The binder covers a mostly helical surface of a HEAT repeat domain-containing protein from Aquisalinus. The surface runs from a small hydrophobic patch, across a charged and polar middle, to a neighbouring histidine and phenylalanine. All structures and binding outcomes here are computed, and none comes from an assay.

Target sequence: MLTDGWTKSEAEAILAGDNRTEMAQTLIAVTMSPPDLDWAQEICIRFARHEDDYLRGNAILGFGHIARVLGALDRKRVSPIVTAALSDPSPFVRSHAESACEDLAHFLGWPTRQAS

Starting minibinder, 66 residues: MDESEEEERKEKIEEIIKELKTILKPLEKEYIELSLNPGNKDVLIRLDKIMKAIAYAINDLEELIR

Modelled complex:
């Protein structure tokens, strides 16, 4: 389990493991307190294609959290991922994609999600 | 507004921003703790909406005093 005062090395060790709930908690923690953009963004991109919808959905929400905290993301890499997540087979992932889109619009000025 | 009044307004708003950031921290800790149990999905969605509202308020206040 990731604890306060964690390091990138500690987070990476958990994410490389196989405990899905600890991995999800770690993903959430590193996106709420991202030590730097490139590292946190890469983690979200990595997990955005994960088979487990709890991990995948939290990676998508994590883009929104990074936008809240750091005010930046790589639009060319991230926008297609979040857009695709709006049509994800998992309702959990779709809900998190909608939340992330709101954050991206508010903090980064990215176009609001297409409703039609 | 003269420079003295503008600076006083800015200082008051900066203090409100600081208070909001202080309130946000324990909510984030609670969110992280609850996330260990996927059964908390509905609570987590609701708590994230609260944290989002605070984050948006902080950002909008920061823009106001820019």

On the binder's first helix, E28, Y31 and I32 gather around target M32. Along its second helix, K41 lies against target Y54 and F92, D48 and K52 form salt bridges with target R68 and E102 respectively, and Y56 and N59 meet target H106 and F107. This design is the first lead, and each variant is made from the current lead and compared with it.

Under K41W and M51D, the predicted affinity moves sharply downward. At binder position 41, tryptophan keeps the contact with target F92 but trades Y54 for P91. Binder D51 gives up methionine's hydrophobic contact with target M32 for a salt bridge to R68. The new ion pair may be poor compensation for the lost packing, though either change could be responsible.

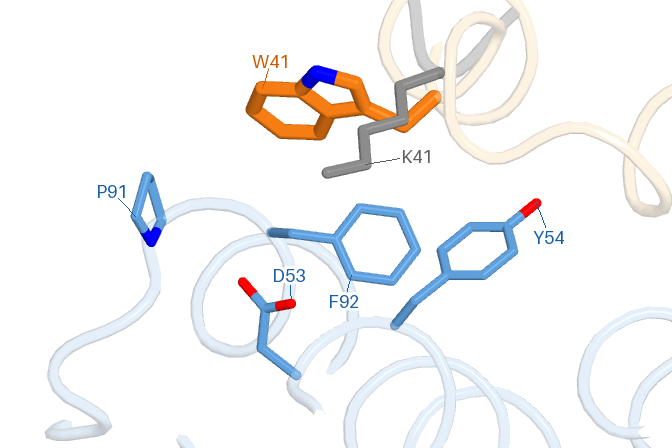
K41W beside target D53, Y54, P91 and F92, with the old side chain gray, the new one orange and target residues blue. Throughout, dashed lines are the polar contacts of just the one model drawn; the description keeps to bonds found in a majority of the models.

Carrying E28D and N59I, the binder is predicted to bind worse than the current lead. The shorter acid at 28 still reaches target M32. Isoleucine at 59 stays against target F107 but cannot supply asparagine's hydrogen bond to H106, a plausible cost. Elsewhere, binder Y31 gains target L61, while binder M51 and K52 slip away from target M32 and R68.

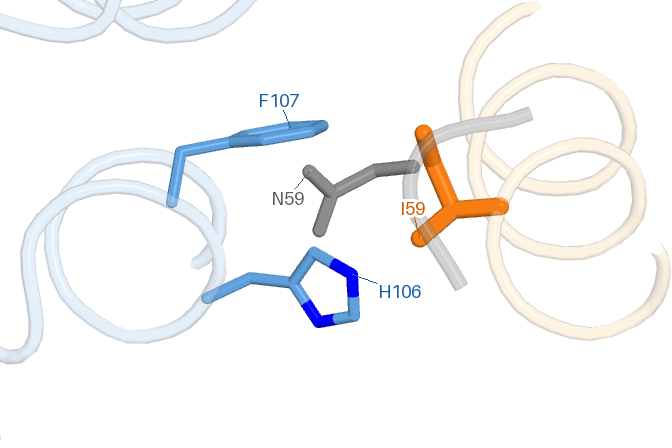
N59I with target H106 and F107.

The computed annotation for L44I and K52F is strongly affinity-reducing. In the lead, binder L44 only grazes target Y54, whereas K52 hydrogen-bonds to target S99 and pairs with E102. The variant cannot be placed reliably on the target, so its contacts are unknown. Phenylalanine can make neither polar interaction, which suggests an explanation without clearing L44I.

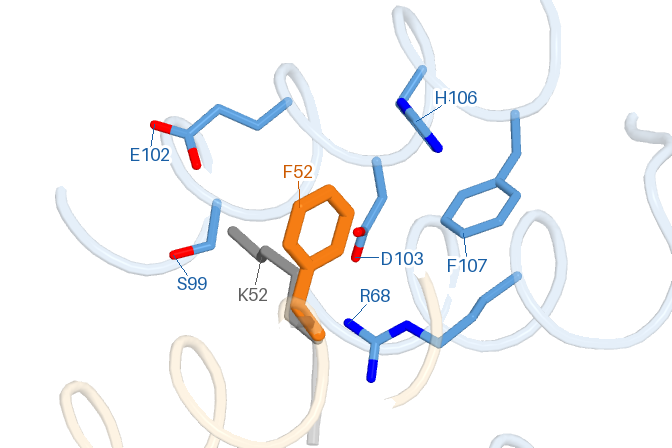
K52F with target R68, S99, E102, D103, H106 and F107.

Under Y56N and N59D, modelled affinity falls. Binder Y56 hydrogen-bonds to target D103 and the backbone of E102 and D103, and rests against H106 and F107. Asparagine retains only the H106 contact. Binder D59 still bonds to target H106 and touches F107, so losing the tyrosine looks the likelier cause.

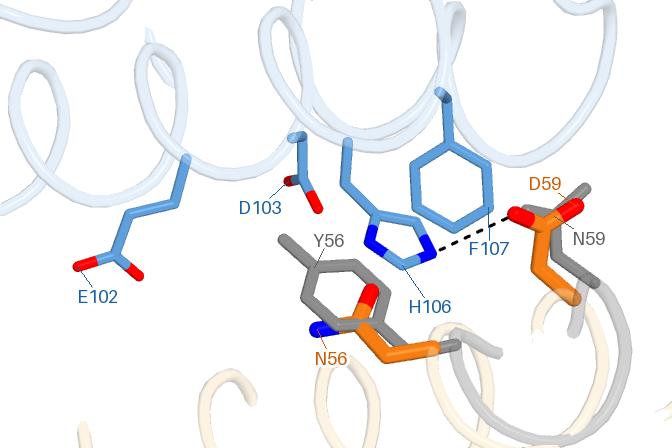
Y56N and N59D near target E102, D103, H106 and F107.

Carrying K41R and D60Y, the binder is expected to bind much like the current lead. Arginine at 41 keeps target Y54 and F92 and adds a salt bridge to D53. Tyrosine at 60 leans on target H106, which the aspartate hardly reaches. The added contacts bring no clear net benefit, and the variant is set aside.

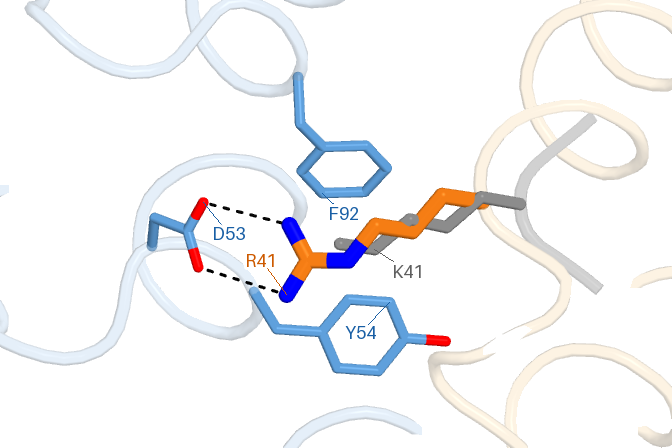
K41R with target D53, Y54 and F92.

For I32Q and P38K, the prediction reads affinity-neutral. Glutamine at 32 preserves contact with target A29 and M32 and now hydrogen-bonds to Q25. In the binder's loop, lysine keeps proline's contacts with target T21 and Y54 and pairs with target D52. Both sites seem to tolerate polar side chains that can still pack, but the lead stays as it is.

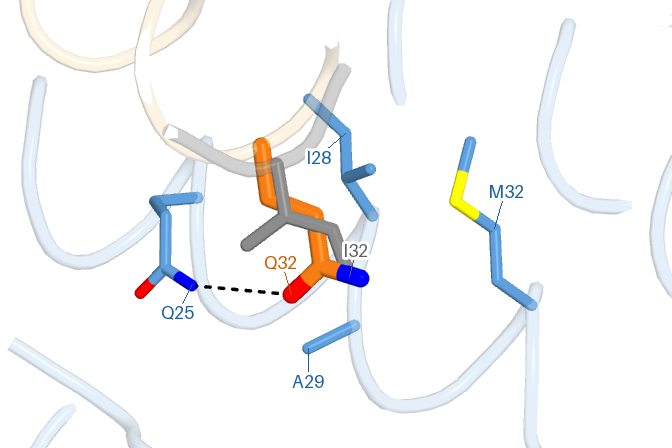
I32Q among target Q25, I28, A29 and M32.

Under Y56L and N59T, the computed affinity moves downward. Leucine at 56 still meets target H106 and F107 but has no polar group for E102 or D103. Threonine at 59 loses the bond to target H106 and only brushes F107. Binder A55 gains target F107, yet hydrophobic contact apparently does not make up for the lost ring and hydrogen bonds.

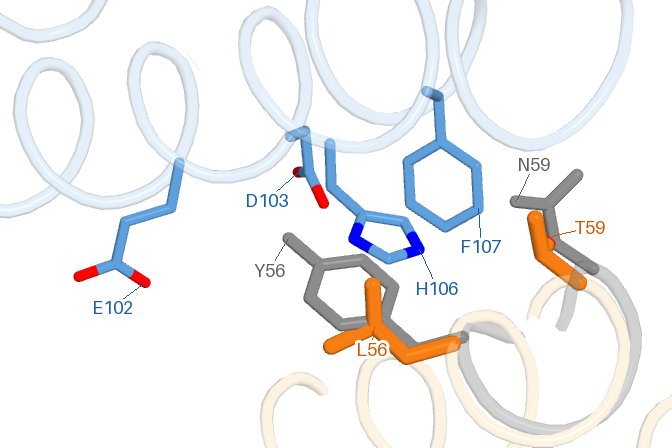
Y56L and N59T near target E102, D103, H106 and F107.

Carrying K41R and N59F, the binder is predicted to bind better than the current lead. Binder R41 again bridges to target D53. Phenylalanine at 59 gives up a hydrogen bond and lies against both target H106 and F107, ring-bearing residues that should suit an aromatic partner. Since K41R brings no gain alongside D60Y, N59F is the likelier contributor, although it is not tested alone. Both changes pass into the new lead.

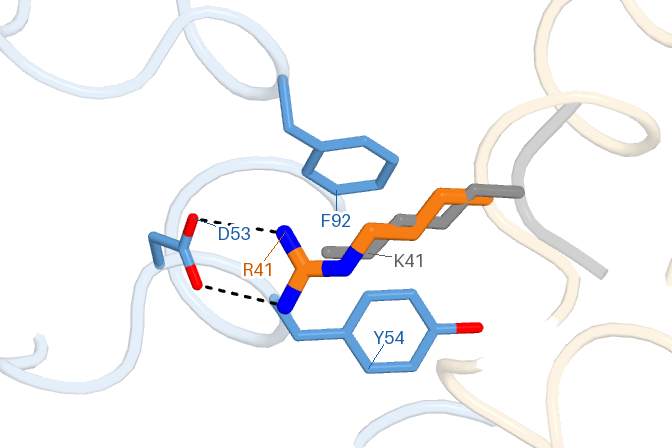
K41R beside target D53, Y54 and F92.

The computed annotation for P38L and D48M is affinity-neutral. Leucine at 38 touches target T21 and Y54, as proline does. Methionine at 48 surrenders the salt bridge to target R68 and hydrogen bonds to H65 and S99, and lies along L61, H96 and S99. Binder E28 now pairs with target R68, which together with the new packing may offset the loss. Neither change is kept.

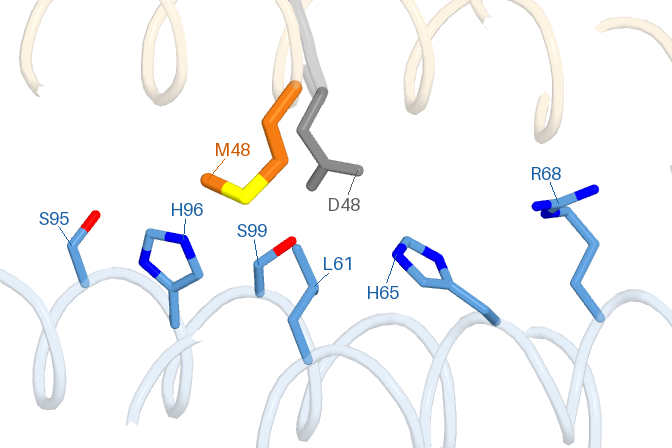
D48M among target L61, H65, R68, S95, H96 and S99.

Under S35Y and K52T, predicted affinity drops steeply. Tyrosine at 35, on the first helix, exchanges a backbone hydrogen bond to target Y54 for broad contact with Q25, I28 and Y54 and a bond to N58. Threonine at 52 loses lysine's links to target S99 and E102, and binder D48 loses its own to target H65 and R68. As with K52F, disruption of the polar middle is a reasonable inference, though the bulky tyrosine may share the blame.

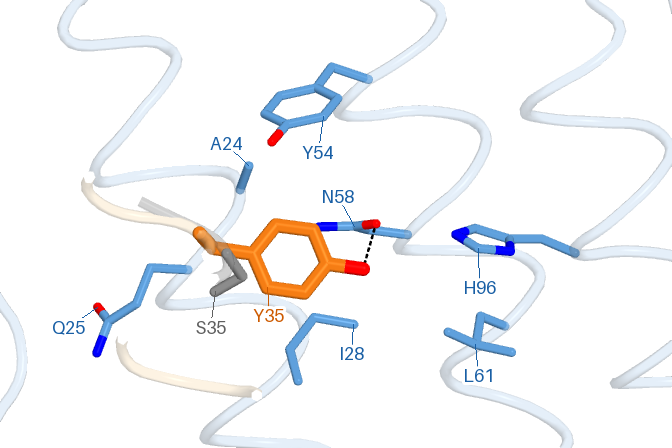
S35Y with target Q25, I28, Y54, N58 and their neighbours.

Carrying L36T and F59M, the binder is modelled as binding far worse than the current lead. Threonine at 36 keeps target M1 and Q25 but loses E22. Methionine at 59 holds target F107 and lets go of H106, and the lead's hydrogen bond from binder D60 to that histidine also disappears. This fits a preference for a ring at 59, without separating it from the effect of L36T.

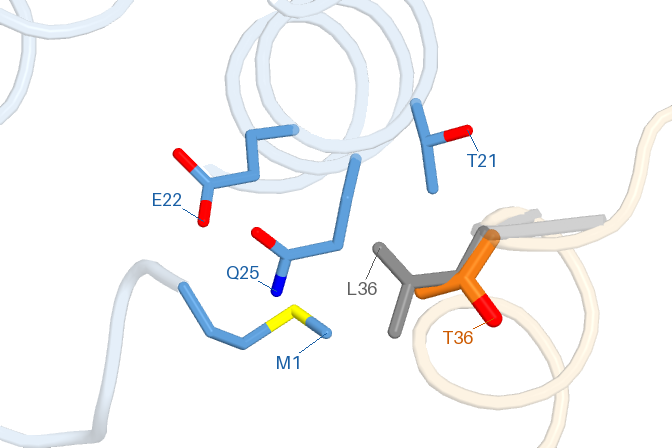
L36T near target M1, T21, E22 and Q25.

For K29R and D60E, the prediction reads affinity-reducing. Binder K29 only skims target D4, and arginine there finds no lasting partner. Glutamate at 60 keeps the charge but loses aspartate's hydrogen bond to target H106. Its extra length may fit this site less well, and new contacts from the first helix to target T21 and Q25 do not rescue the variant.

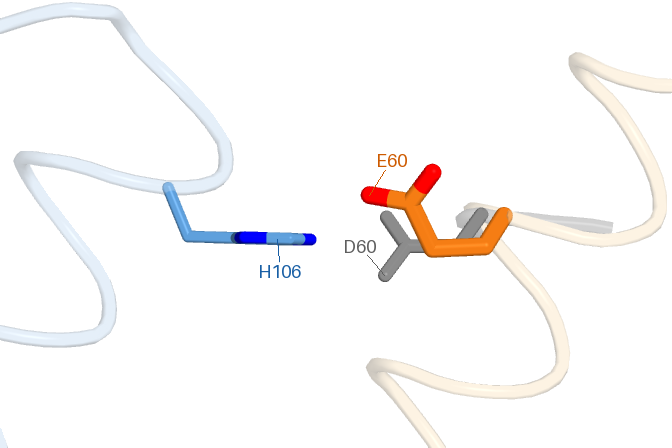
D60E beside target H106.

Under L36K and Y56H, the predicted affinity moves upward. Lysine at 36 retains target M1 and Q25 and loses E22. Histidine at 56 sits against target E102, H106 and F107, keeps a hydrogen bond to D103 and adds a backbone hydrogen bond to H106, while tyrosine's bonds to the target backbone go. Binder K52 also gains packing with target E102 and D103. A compact polar ring may let this helix settle more snugly, but the gain belongs to the pair, and both changes join the lead.

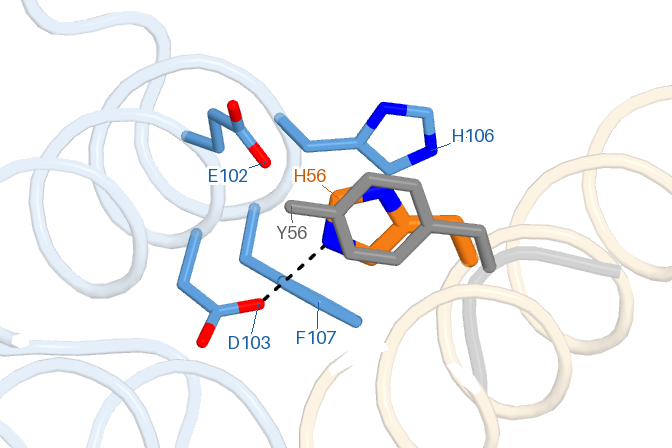
Y56H among target E102, D103, H106 and F107.

Carrying P38H and M51V, the binder is expected to bind worse than the current lead. Histidine in the loop touches target Y54 just as proline does, and binder position 51 is marginal to the interface before and after. Binder D48 loses its bond to target H65, but the contacts otherwise explain little. Valine's low helix propensity or the loss of proline's rigidity could contribute.

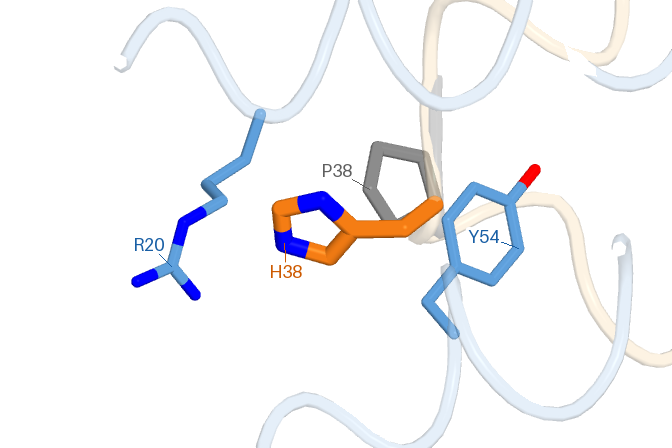
P38H near target R20 and Y54.

The computed annotation for I45K and D60E is strongly affinity-reducing. Lysine at 45 exchanges isoleucine's hydrophobic contact with target F92 for a hydrogen bond to S95. Binder S35 and P38 lose their links to target Y54, and binder I32 leaves target Q25, although other contacts form nearby. Binder E60 keeps the bond to target H106 this time, so a charge at the hydrophobic site is the more obvious suspect, with D60E not excluded.

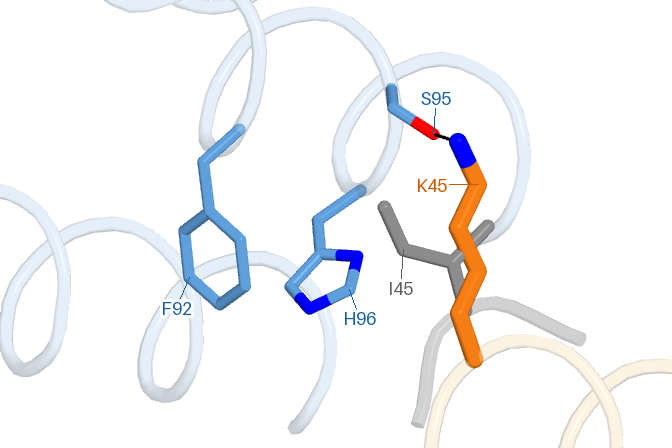
I45K beside target F92, S95 and H96.

Under E28L and H56Q, modelled affinity moves far downward. Leucine at 28 touches target M32, as glutamate does. Glutamine at 56 remains against target H106 and F107 but loses the E102 contact and the hydrogen bonds to D103 and H106. This agrees with the asparagine and leucine variants at 56, though removing the charge at 28 may matter too.

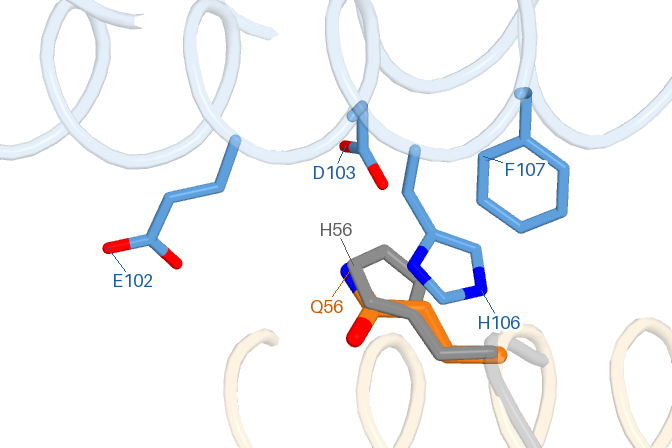
H56Q among target E102, D103, H106 and F107.

The best design overall carries L36K, K41R, Y56H and N59F. It is predicted to bind far better than the starting design, and its interface is modelled with confidence.

Final sequence: MDESEEEERKEKIEEIIKELKTILKPLEKEYIELSKNPGNRDVLIRLDKIMKAIAHAIFDLEELIR

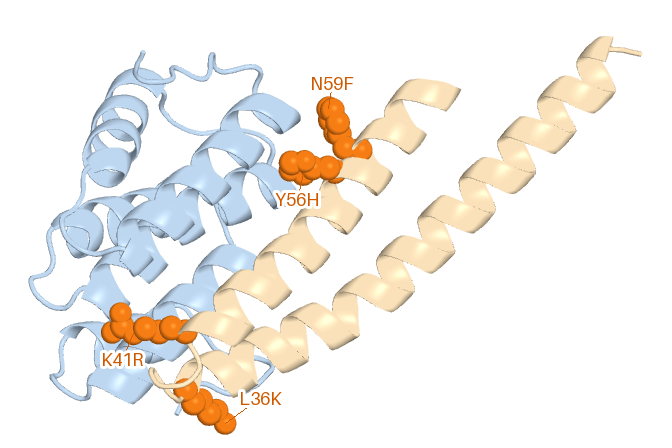
The whole final complex, with the target pale blue, the binder pale orange and the side chains that differ from the start as orange spheres.

The predictions favor a binder whose second helix presents rings to target H106 and F107: phenylalanine at 59, and at 56 a ring that also hydrogen-bonds to target D103, with histidine in the best design. They favor lysine at 52 for target S99 and E102, a hydrophobic residue at 45 for target F92, and aspartate over glutamate at 60. Arginine at 41 fits target D53, Y54 and F92, although its own benefit is unproven. On the first helix, binder Y31 and I32 cover the patch around target M32, and the small S35 sits by target Y54. Binder positions 32, 38 and 48 appear to accept some substitutions that preserve packing.

Because the changes come in pairs, preferences at single positions remain inferences. The predictions argue against replacing lysine at 52, using non-aromatic residues at 56 or 59, placing a charge at 45, and swapping methionine at 51 for aspartate or valine. Bulky aromatics at 35 and 41 are also suspect, and an added salt bridge or hydrogen bond is not by itself a sign of better predicted binding.